User: The target is a hemerythrin-like domain-containing protein from Kitasatospora.

Target sequence: MATEQGLDLLEQLTTDHEVLRVRFSELAGLPLGDPRRDRLASLTADTLVRHLAAEDEYLYPLARDGRPPHDDAVAHGLQTHTALYGLVRELETTAAGSTEFDRLLARLIEEATGHFGLEEAQLFPTVRANAAPPRLTVLGEQARETERTASPHPGPAGPHESLPPDDLVAPELTWHERMHRLFRFGDTREN

Starting minibinder: MSDKERIAENMKRIKEIARENPAIGEYFAGPEPPDPAEAKPLPPEPLEELRRTYQEVLDLLRED

Here is the predicted structure of the unmutated complex.
Amino acid sequence: MATEQGLDLLEQLTTDHEVLRVRFSELAGLPLGDPRRDRLASLTADTLVRHLAAEDEYLYPLARDGRPPHDDAVAHGLQTHTALYGLVRELETTAAGSTEFDRLLARLIEEATGHFGLEEAQLFPTVRANAAPPRLTVLGEQARETERTASPHPGPAGPHESLPPDDLVAPELTWHERMHRLFRFGDTREN
Amino acid sequence: MSDKERIAENMKRIKEIARENPAIGEYFAGPEPPDPAEAKPLPPEPLEELRRTYQEVLDLLRED
């Protein structure tokens, strides 16, 4: 039975990651040049940016203040956010259906997938251990509000560095790909 | 229950199905998919529940 309080911060962010992984798998199943692919890519990028904004505002300050400190993981995560914002900006100025668009989209998916895995392994457990449950419940509500109201257009970022992929094929993304391949959700190649 | 909470619940159920049915778990979460010539058949009832549960997630996402 669901509570009236909704998901706490970590449940919210985990669910966001799962939603994004589903959308990444749907994108992989659509042919190049399909207008549905372009629309889904835009929606996915918007969702990602809003999710990252909630992490910037609520997750990362909490992780930074945690004990034991995870300063390297926090710094790495924020650098990855900068890179992801940059990739979204490049996608926004790249012609849909072009080879360049496809390379940027693949790079975005790869970087985001690795990032979600690292947050789940390194930051979420620390935050869970250090924050009281009622605080996480309140922050979940605030994160949902930020996601609803944040601009999907990332602001100007400083120079970003492309981070090498750690886990190109994260278990969760591979799992979603196998679901789509086995069950062929939404495959409509006939038209 | 909100759509996000329903998605989270469905994702938990998907993970439970994979845990309760090792052949399904290995097929979807193992390091490599089994060779089809050597693979055990996937149990049909849990597999159909898995499909329906994941389809509900997709349907909830399309309503947005």
């Amino acid at each position: 039975m669901a509570t009236e309080q909704g998901l706490d911060l970590l449940e919210q962010l985990t669910t966001d990651h799962e939603v994004l992984r589903v959308r990444f798998s749907e994108l992989a199943g659509l042919p190049l040049g399909d207008p549905r692919r372009d629309r889904l890519a835009s929606l996915t990028a918007d969702t990602l940016v809003r999710h990252l904004a909630a992490e910037d505002e609520y997750l990362y300050p909490l992780a930074r203040d945690g004990r034991p400190p995870h300063d390297d993981a926090v710094a790495h995560g924020l650098q990855t956010h900068t890179a992801l914002y940059g990739l979204v900006r490049e996608l926004e100025t790249t012609a849909a259906g072009s080879t360049e668009f496809d390379r940027l989209l693949a790079r975005l998916i790869e970087e985001a997938t690795g990032h979600f895995g690292l947050e789940e392994a390194q930051l979420f457990p620390t935050v869970r251990a250090n924050a009281a449950p009622p605080r996480l419940t309140v922050l979940g509500e605030q994160a949902r509000e930020t996601e609803r109201t944040a601009s999907p257009h990332p602001g100007p970022a400083g120079p970003h560095e492309s981070l090498p992929p750690d886990d190109l094929v994260a278990p969760e993304l591979t799992w979603h790909e196998r679901m789509h391949r086995l069950f062929r959700f939404g495959d409509t190649r006939e038209n | 229950m909100s759509d996000k909470e329903r998605i989270a619940e469905n994702m938990k159920r998907i993970k439970e199905i994979a845990r309760e049915n090792p052949a399904i778990g290995e097929y979807f979460a193992g390091p490599e998919p089994p060779d089809p010539a050597e693979a055990k058949p996937l149990p049909p009832e849990p597999l159909e529940e898995l499909r329906r549960t994941y389809q509900e997630v997709l349907d909830l996402l399309r309503e947005d």

Expert: All the structures and binding outcomes that follow come from a model; none is measured.

User: What does K4->Y do as the first step?

Expert: It is predicted to boost binding, and this design becomes the incumbent. In the binder's first helix, K4 lies against the target's T15 and forms a salt bridge with D16. Tyrosine gives up that charge pairing but hydrogen-bonds to D16 and its backbone, and extends the contact to the target's Q12 and V19, although binder I7 loses V19. A broad ring with a polar tip seems to suit this partly polar surface.

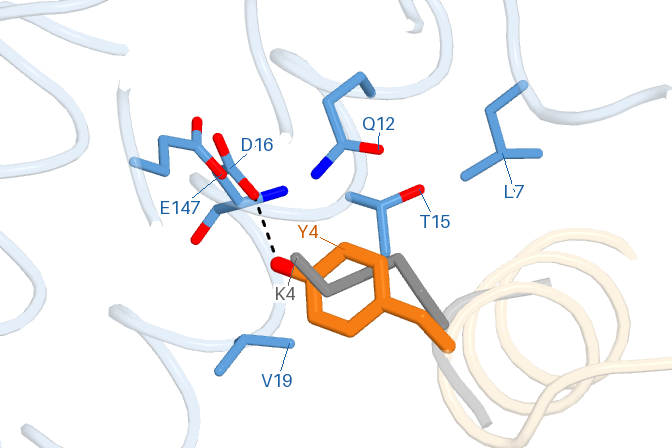
K4->Y, with the old side chain in gray, the new one in orange, and target residues including Q12, T15, D16 and V19 in blue. In every panel, a dashed line is a polar contact in that particular model; a bond that most other predictions lack is treated as absent in the text.

User: And P36->V, in the binder's loop?

Expert: Predicted binding is about the same, so the incumbent stays. P36 has no lasting contact with the target. Valine reaches the target's R181 and L182, and binder A39 also meets L182, but these additions bring no evident benefit.

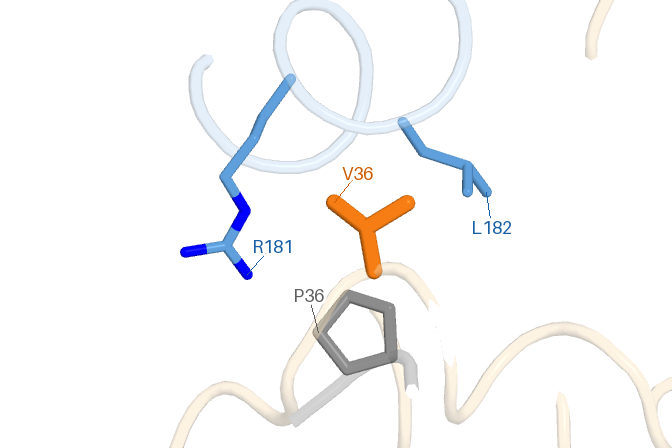
P36->V beside target residues R181 and L182.

User: How does R51->Y fare?

Expert: The calculation disfavors it, and R51 is kept. From the binder's third helix, arginine lies against the target's F183 and F185; tyrosine holds only F183. Binder F28 also loses the target's L182 and F183, while binder Y27 gains R178 and L42 gains L182. The losses around the aromatic rings may outweigh those gains.

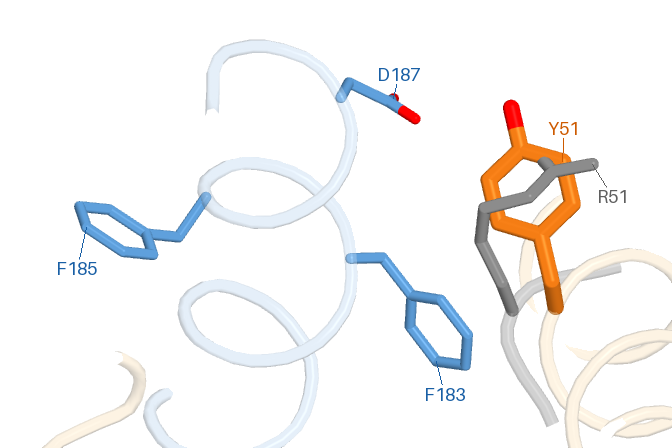
R51->Y with target residues F183, F185 and D187.

User: What about M11->F?

Expert: This change is favored by the calculation and joins Y4 in the incumbent. Methionine, in the first helix, touches only the target's E18. Phenylalanine keeps that contact and reaches V22 and W175, so the gain probably comes from covering hydrophobic target surface with a larger, flatter side chain.

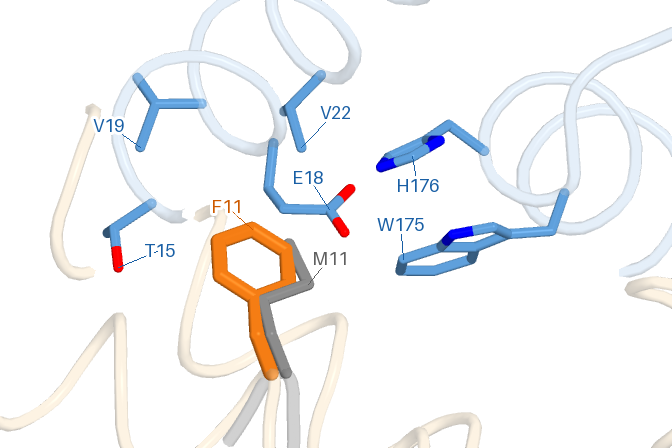
M11->F among target residues including E18, V22 and W175.

User: Does A39->S matter?

Expert: The calculation is indifferent to it, and A39 stays. Neither alanine nor serine at this loop position keeps in contact with the target, so the added hydroxyl has no partner there.

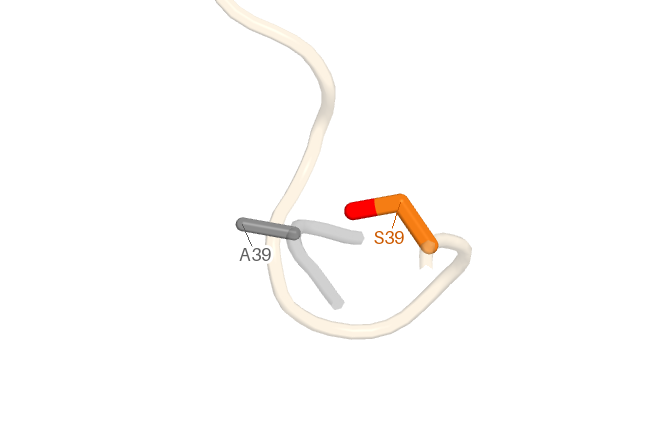
A39->S, with the old binder laid onto the new pose and no target residue near enough to draw.

User: What happens with L58->D?

Expert: It is predicted to diminish binding sharply and is dropped. L58, in the third helix, rests against the target's H180 and F185. Aspartate loses both and brings a negative charge close to the target's E26, while binder Y54 loses W175. Lost nonpolar contact and charge repulsion probably both contribute.

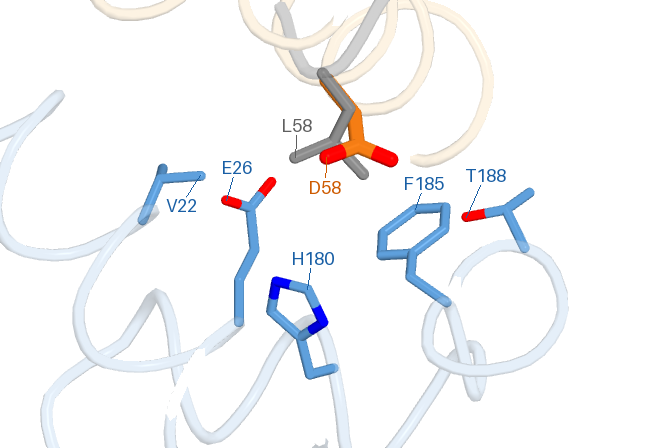
L58->D with target residues including E26, H180 and F185.

User: And K15->R?

Expert: Predicted binding is essentially unchanged, so the incumbent keeps K15. Either side chain forms a salt bridge from the first helix to the target's E18, which suggests that the two positive groups are interchangeable here.

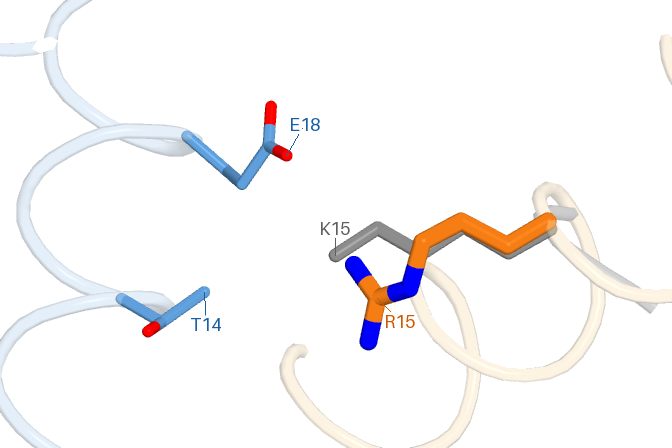
K15->R near target residues T14 and E18.

User: Back at position 4, what does Y4->W do?

Expert: It is disfavored by the calculation, and tyrosine remains. Tryptophan still meets the target's T15 and V19 and hydrogen-bonds to D16, but loses Q12 and the bond to the D16 backbone. The shape of tyrosine and the placement of its hydroxyl seem to matter more than ring size.

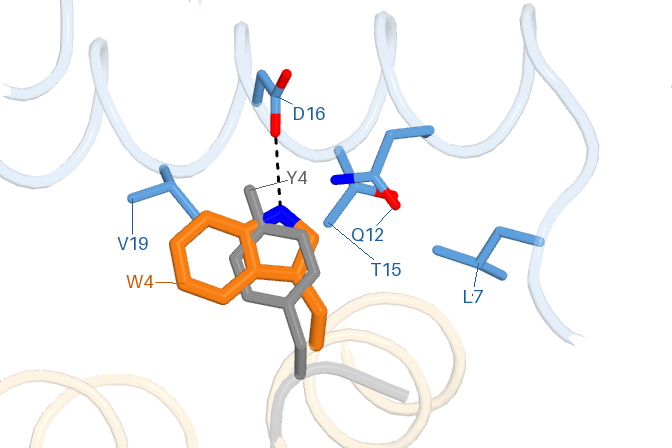
Y4->W with target residues including Q12, T15, D16 and V19.

User: How about F28->Q?

Expert: The calculation strongly disfavors it, so F28 stays. This ring in the binder's second helix nestles against the target's R178, M179 and L182. Glutamine trades that packing for a backbone hydrogen bond to R178. Elsewhere, binder Y27 loses its backbone bond to R178 and L58 loses the target's H180, though Y54 gains H176. A polar amide is probably a poor substitute on this largely greasy patch.

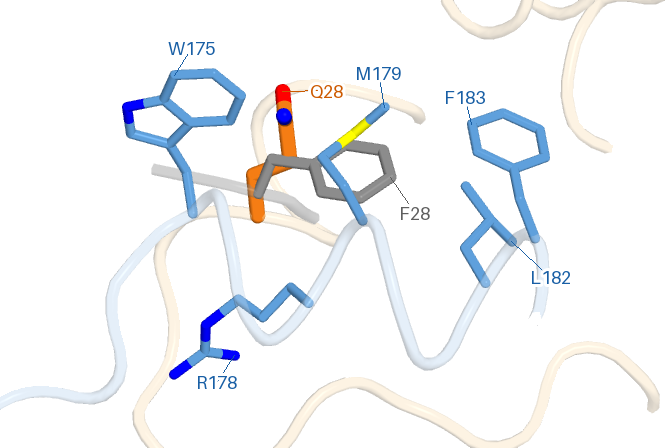
F28->Q with target residues including R178, M179 and L182.

User: What does A8->L give?

Expert: It is predicted to diminish binding and is not carried forward. Alanine in the first helix sits against the target's L7 and T15. Leucine keeps L7 but exchanges T15 for E11, and binder Y4 gains packing against D16. The helix may lie too close to the target here to accommodate a bulky side chain well.

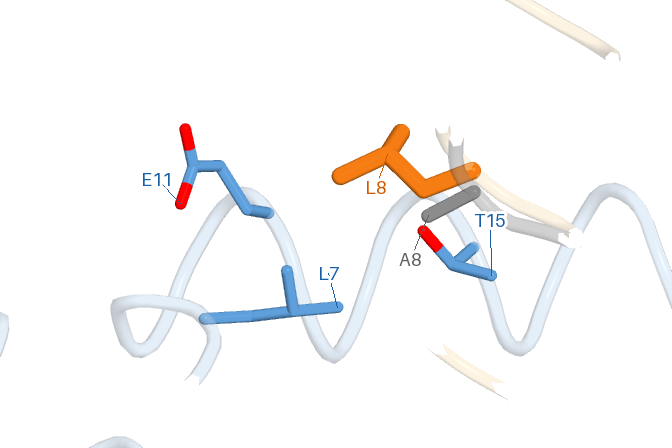
A8->L with target residues L7, E11 and T15.

User: And L50->K?

Expert: This step is heavily disfavored by the calculation, leaving the incumbent as it is. L50, in the third helix, contacts the target's M179. With lysine, the model cannot place the binder reliably, so there are no new contacts to interpret. A charge would be awkward beside methionine, but that is only a possible cause.

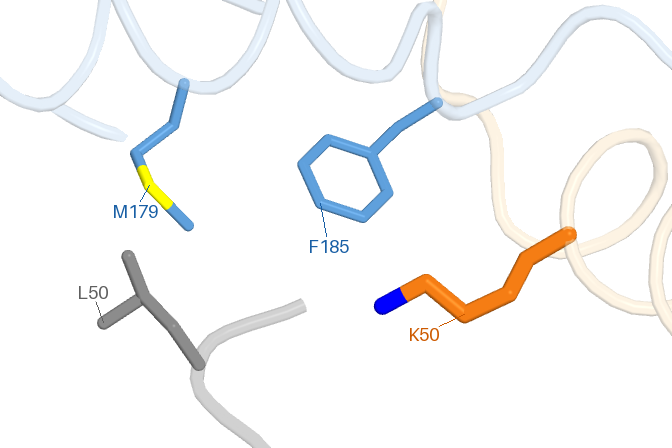
L50->K, with the variant laid onto the earlier design's pose, near target residues M179 and F185.

User: What about L50->M?

Expert: It too is predicted to diminish binding greatly, and L50 is kept. Again the model finds no dependable placement. Methionine is uncharged and hydrophobic, so charge cannot explain both results. Leucine's branched shape may matter, either against the target's M179 or within the binder's own fold, but the contacts cannot settle this.

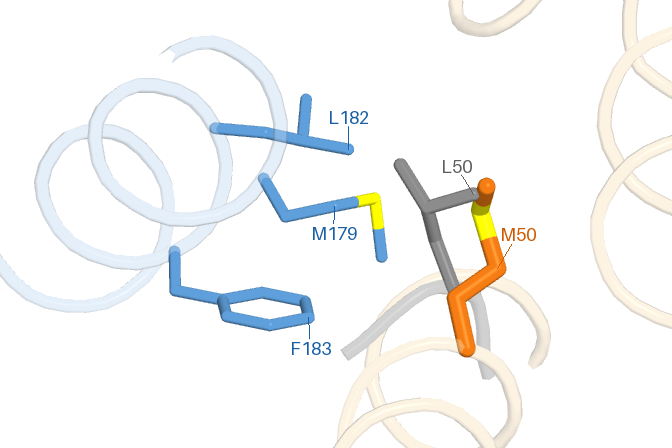
L50->M with target residues M179, L182 and F183.

User: How does P33->D turn out?

Expert: The calculation rates it about level with the incumbent, so it is not adopted. The loop proline lies against the target's R178, whereas aspartate forms a salt bridge with R181. Binder F28 and E32 gain backbone hydrogen bonds to R178, and P34 now touches it. These gains may simply offset the loss of proline's contact and rigidity.

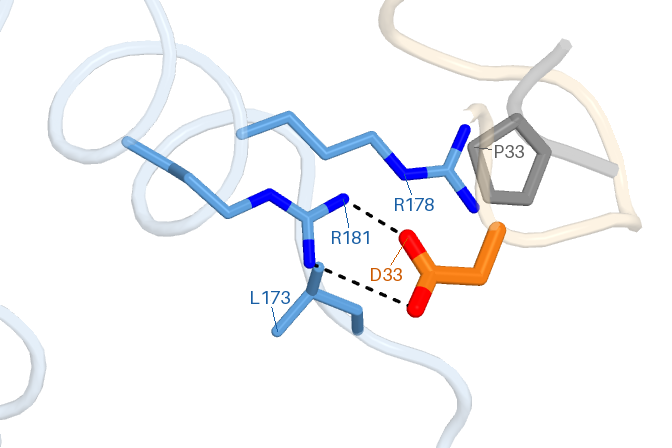
P33->D with target residues L173, R178 and R181.

User: What does A29->F do?

Expert: It is predicted to boost binding, and the incumbent now carries it alongside Y4 and F11. Alanine in the second helix only grazes the target's R178, while phenylalanine settles against W175. Binder F11 also gains the target's V19, and F28 gains a backbone hydrogen bond to R178. Covering more of the large tryptophan ring is a plausible source of the benefit.

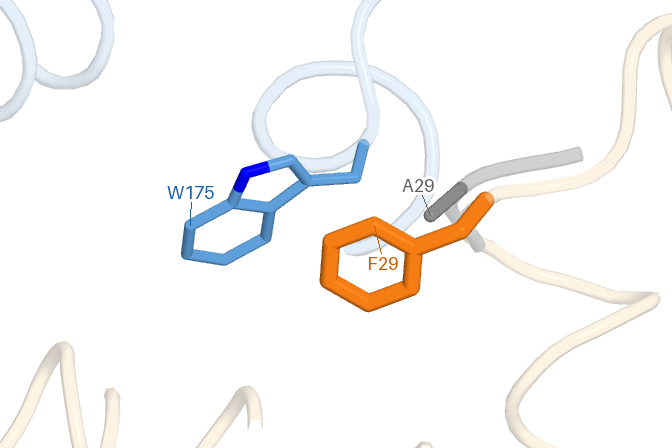
A29->F beside target residue W175.

User: And R62->V?

Expert: Predicted binding hardly moves, and R62 stays. Near the end of the third helix, arginine only brushes the target's D187, and valine makes no persistent contact. There seems to be little to lose here.

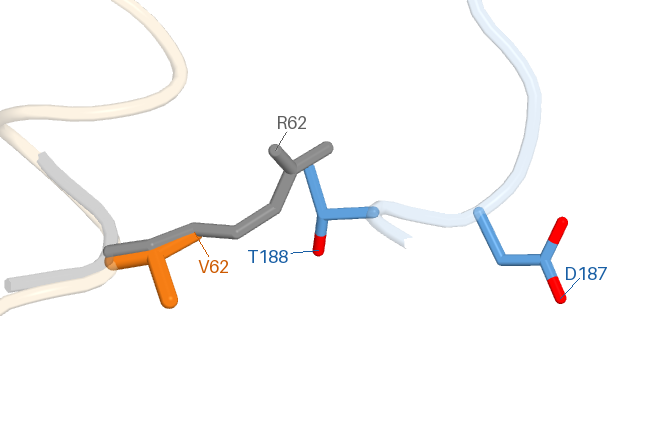
R62->V near target residues D187 and T188.

User: What about R62->N?

Expert: It is neither favored nor disfavored by the calculation, so the incumbent stands. Asparagine replaces the glancing contact with hydrogen bonds to the target's R23 and E26. Polar bonds at an interface edge compete with water, which may be why they add so little.

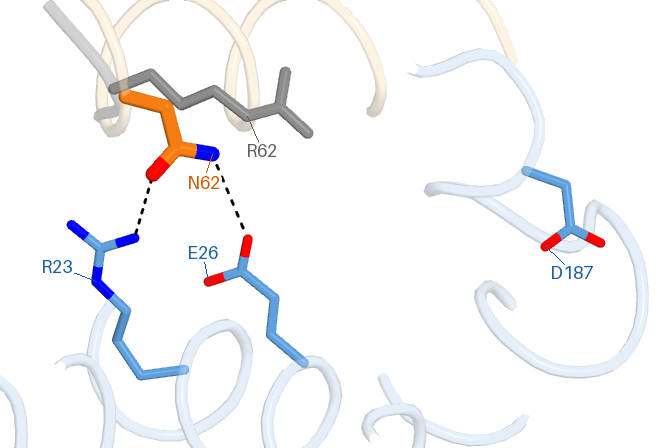
R62->N with target residues R23, E26 and D187.

User: How does R51->L fare?

Expert: The calculation disfavors it, and arginine remains. Leucine keeps the target's F183 and F185 and adds M179. Binder K12 gains a salt bridge to the target's E11, and Q55 a hydrogen bond to the G186 backbone. These contacts do not readily explain the decline. One clue is that binder F28 loses the target's L182, as it does with R51->Y, so arginine may help keep the neighboring packing in place.

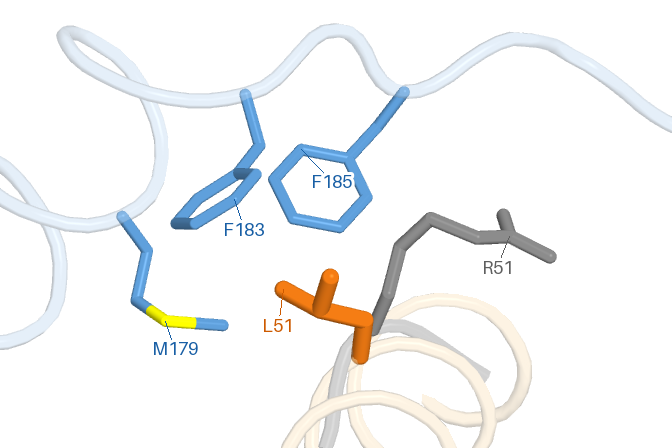
R51->L with target residues M179, F183 and F185.

User: And L58->P?

Expert: It is predicted to diminish binding severely, so L58 stays. Proline contacts the target's V22 and E26 instead of H180 and F185, while binder L47 gains L182 and Y54 gains H176. Proline may distort the third helix, but aspartate also gives up H180 and F185, which points to that lost packing as a shared cause.

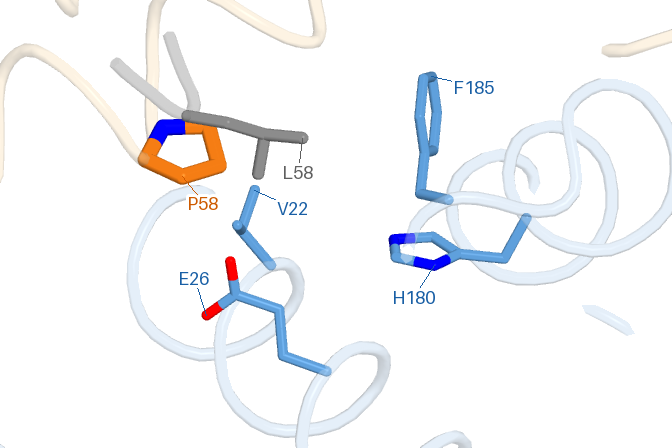
L58->P with target residues V22, E26, H180 and F185.

User: Which design comes out best overall?

Expert: The incumbent with K4->Y + M11->F + A29->F. The calculation strongly favors it over the starting design and is confident in its modelled interface.

Its sequence is: MSDYERIAENFKRIKEIARENPAIGEYFFGPEPPDPAEAKPLPPEPLEELRRTYQEVLDLLRED

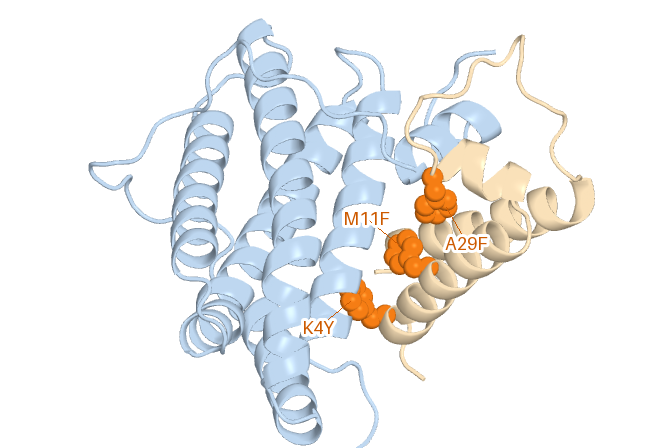
The whole final complex, with the target in pale blue, the binder in pale orange, and the side chains that differ from the start as orange spheres.

User: So what does this target want from a binder?

Expert: The predictions favor aromatic side chains that spread over its nonpolar surface. Binder F11 covers the target's V19, V22 and W175, F29 meets W175 too, and F28 lies against R178, M179, L182 and F183. At binder position 4, tyrosine is preferred to lysine or tryptophan, combining packing with hydrogen bonds to the target's D16. Position 8 does better with alanine than leucine, and either lysine or arginine at 15 pairs with the target's E18.

In the third helix, the predictions favor keeping L50 against the target's M179, R51 against F183 and F185, and L58 against H180 and F185. Binder Y54 spans this region and hydrogen-bonds to H180, though no step tests it. Binder Y27, F28, G30 and E32 hold the target's R178 through backbone hydrogen bonds.

The calculation argues against a polar replacement for F28, an acid or proline at 58, and even a swap as mild as methionine at 50. The changes tried at binder positions 33, 36, 39 and 62 leave predicted binding about the same, even when they add contacts. What the predictions favor is close, well-shaped packing on the central hydrophobic surface, with the existing anchors intact.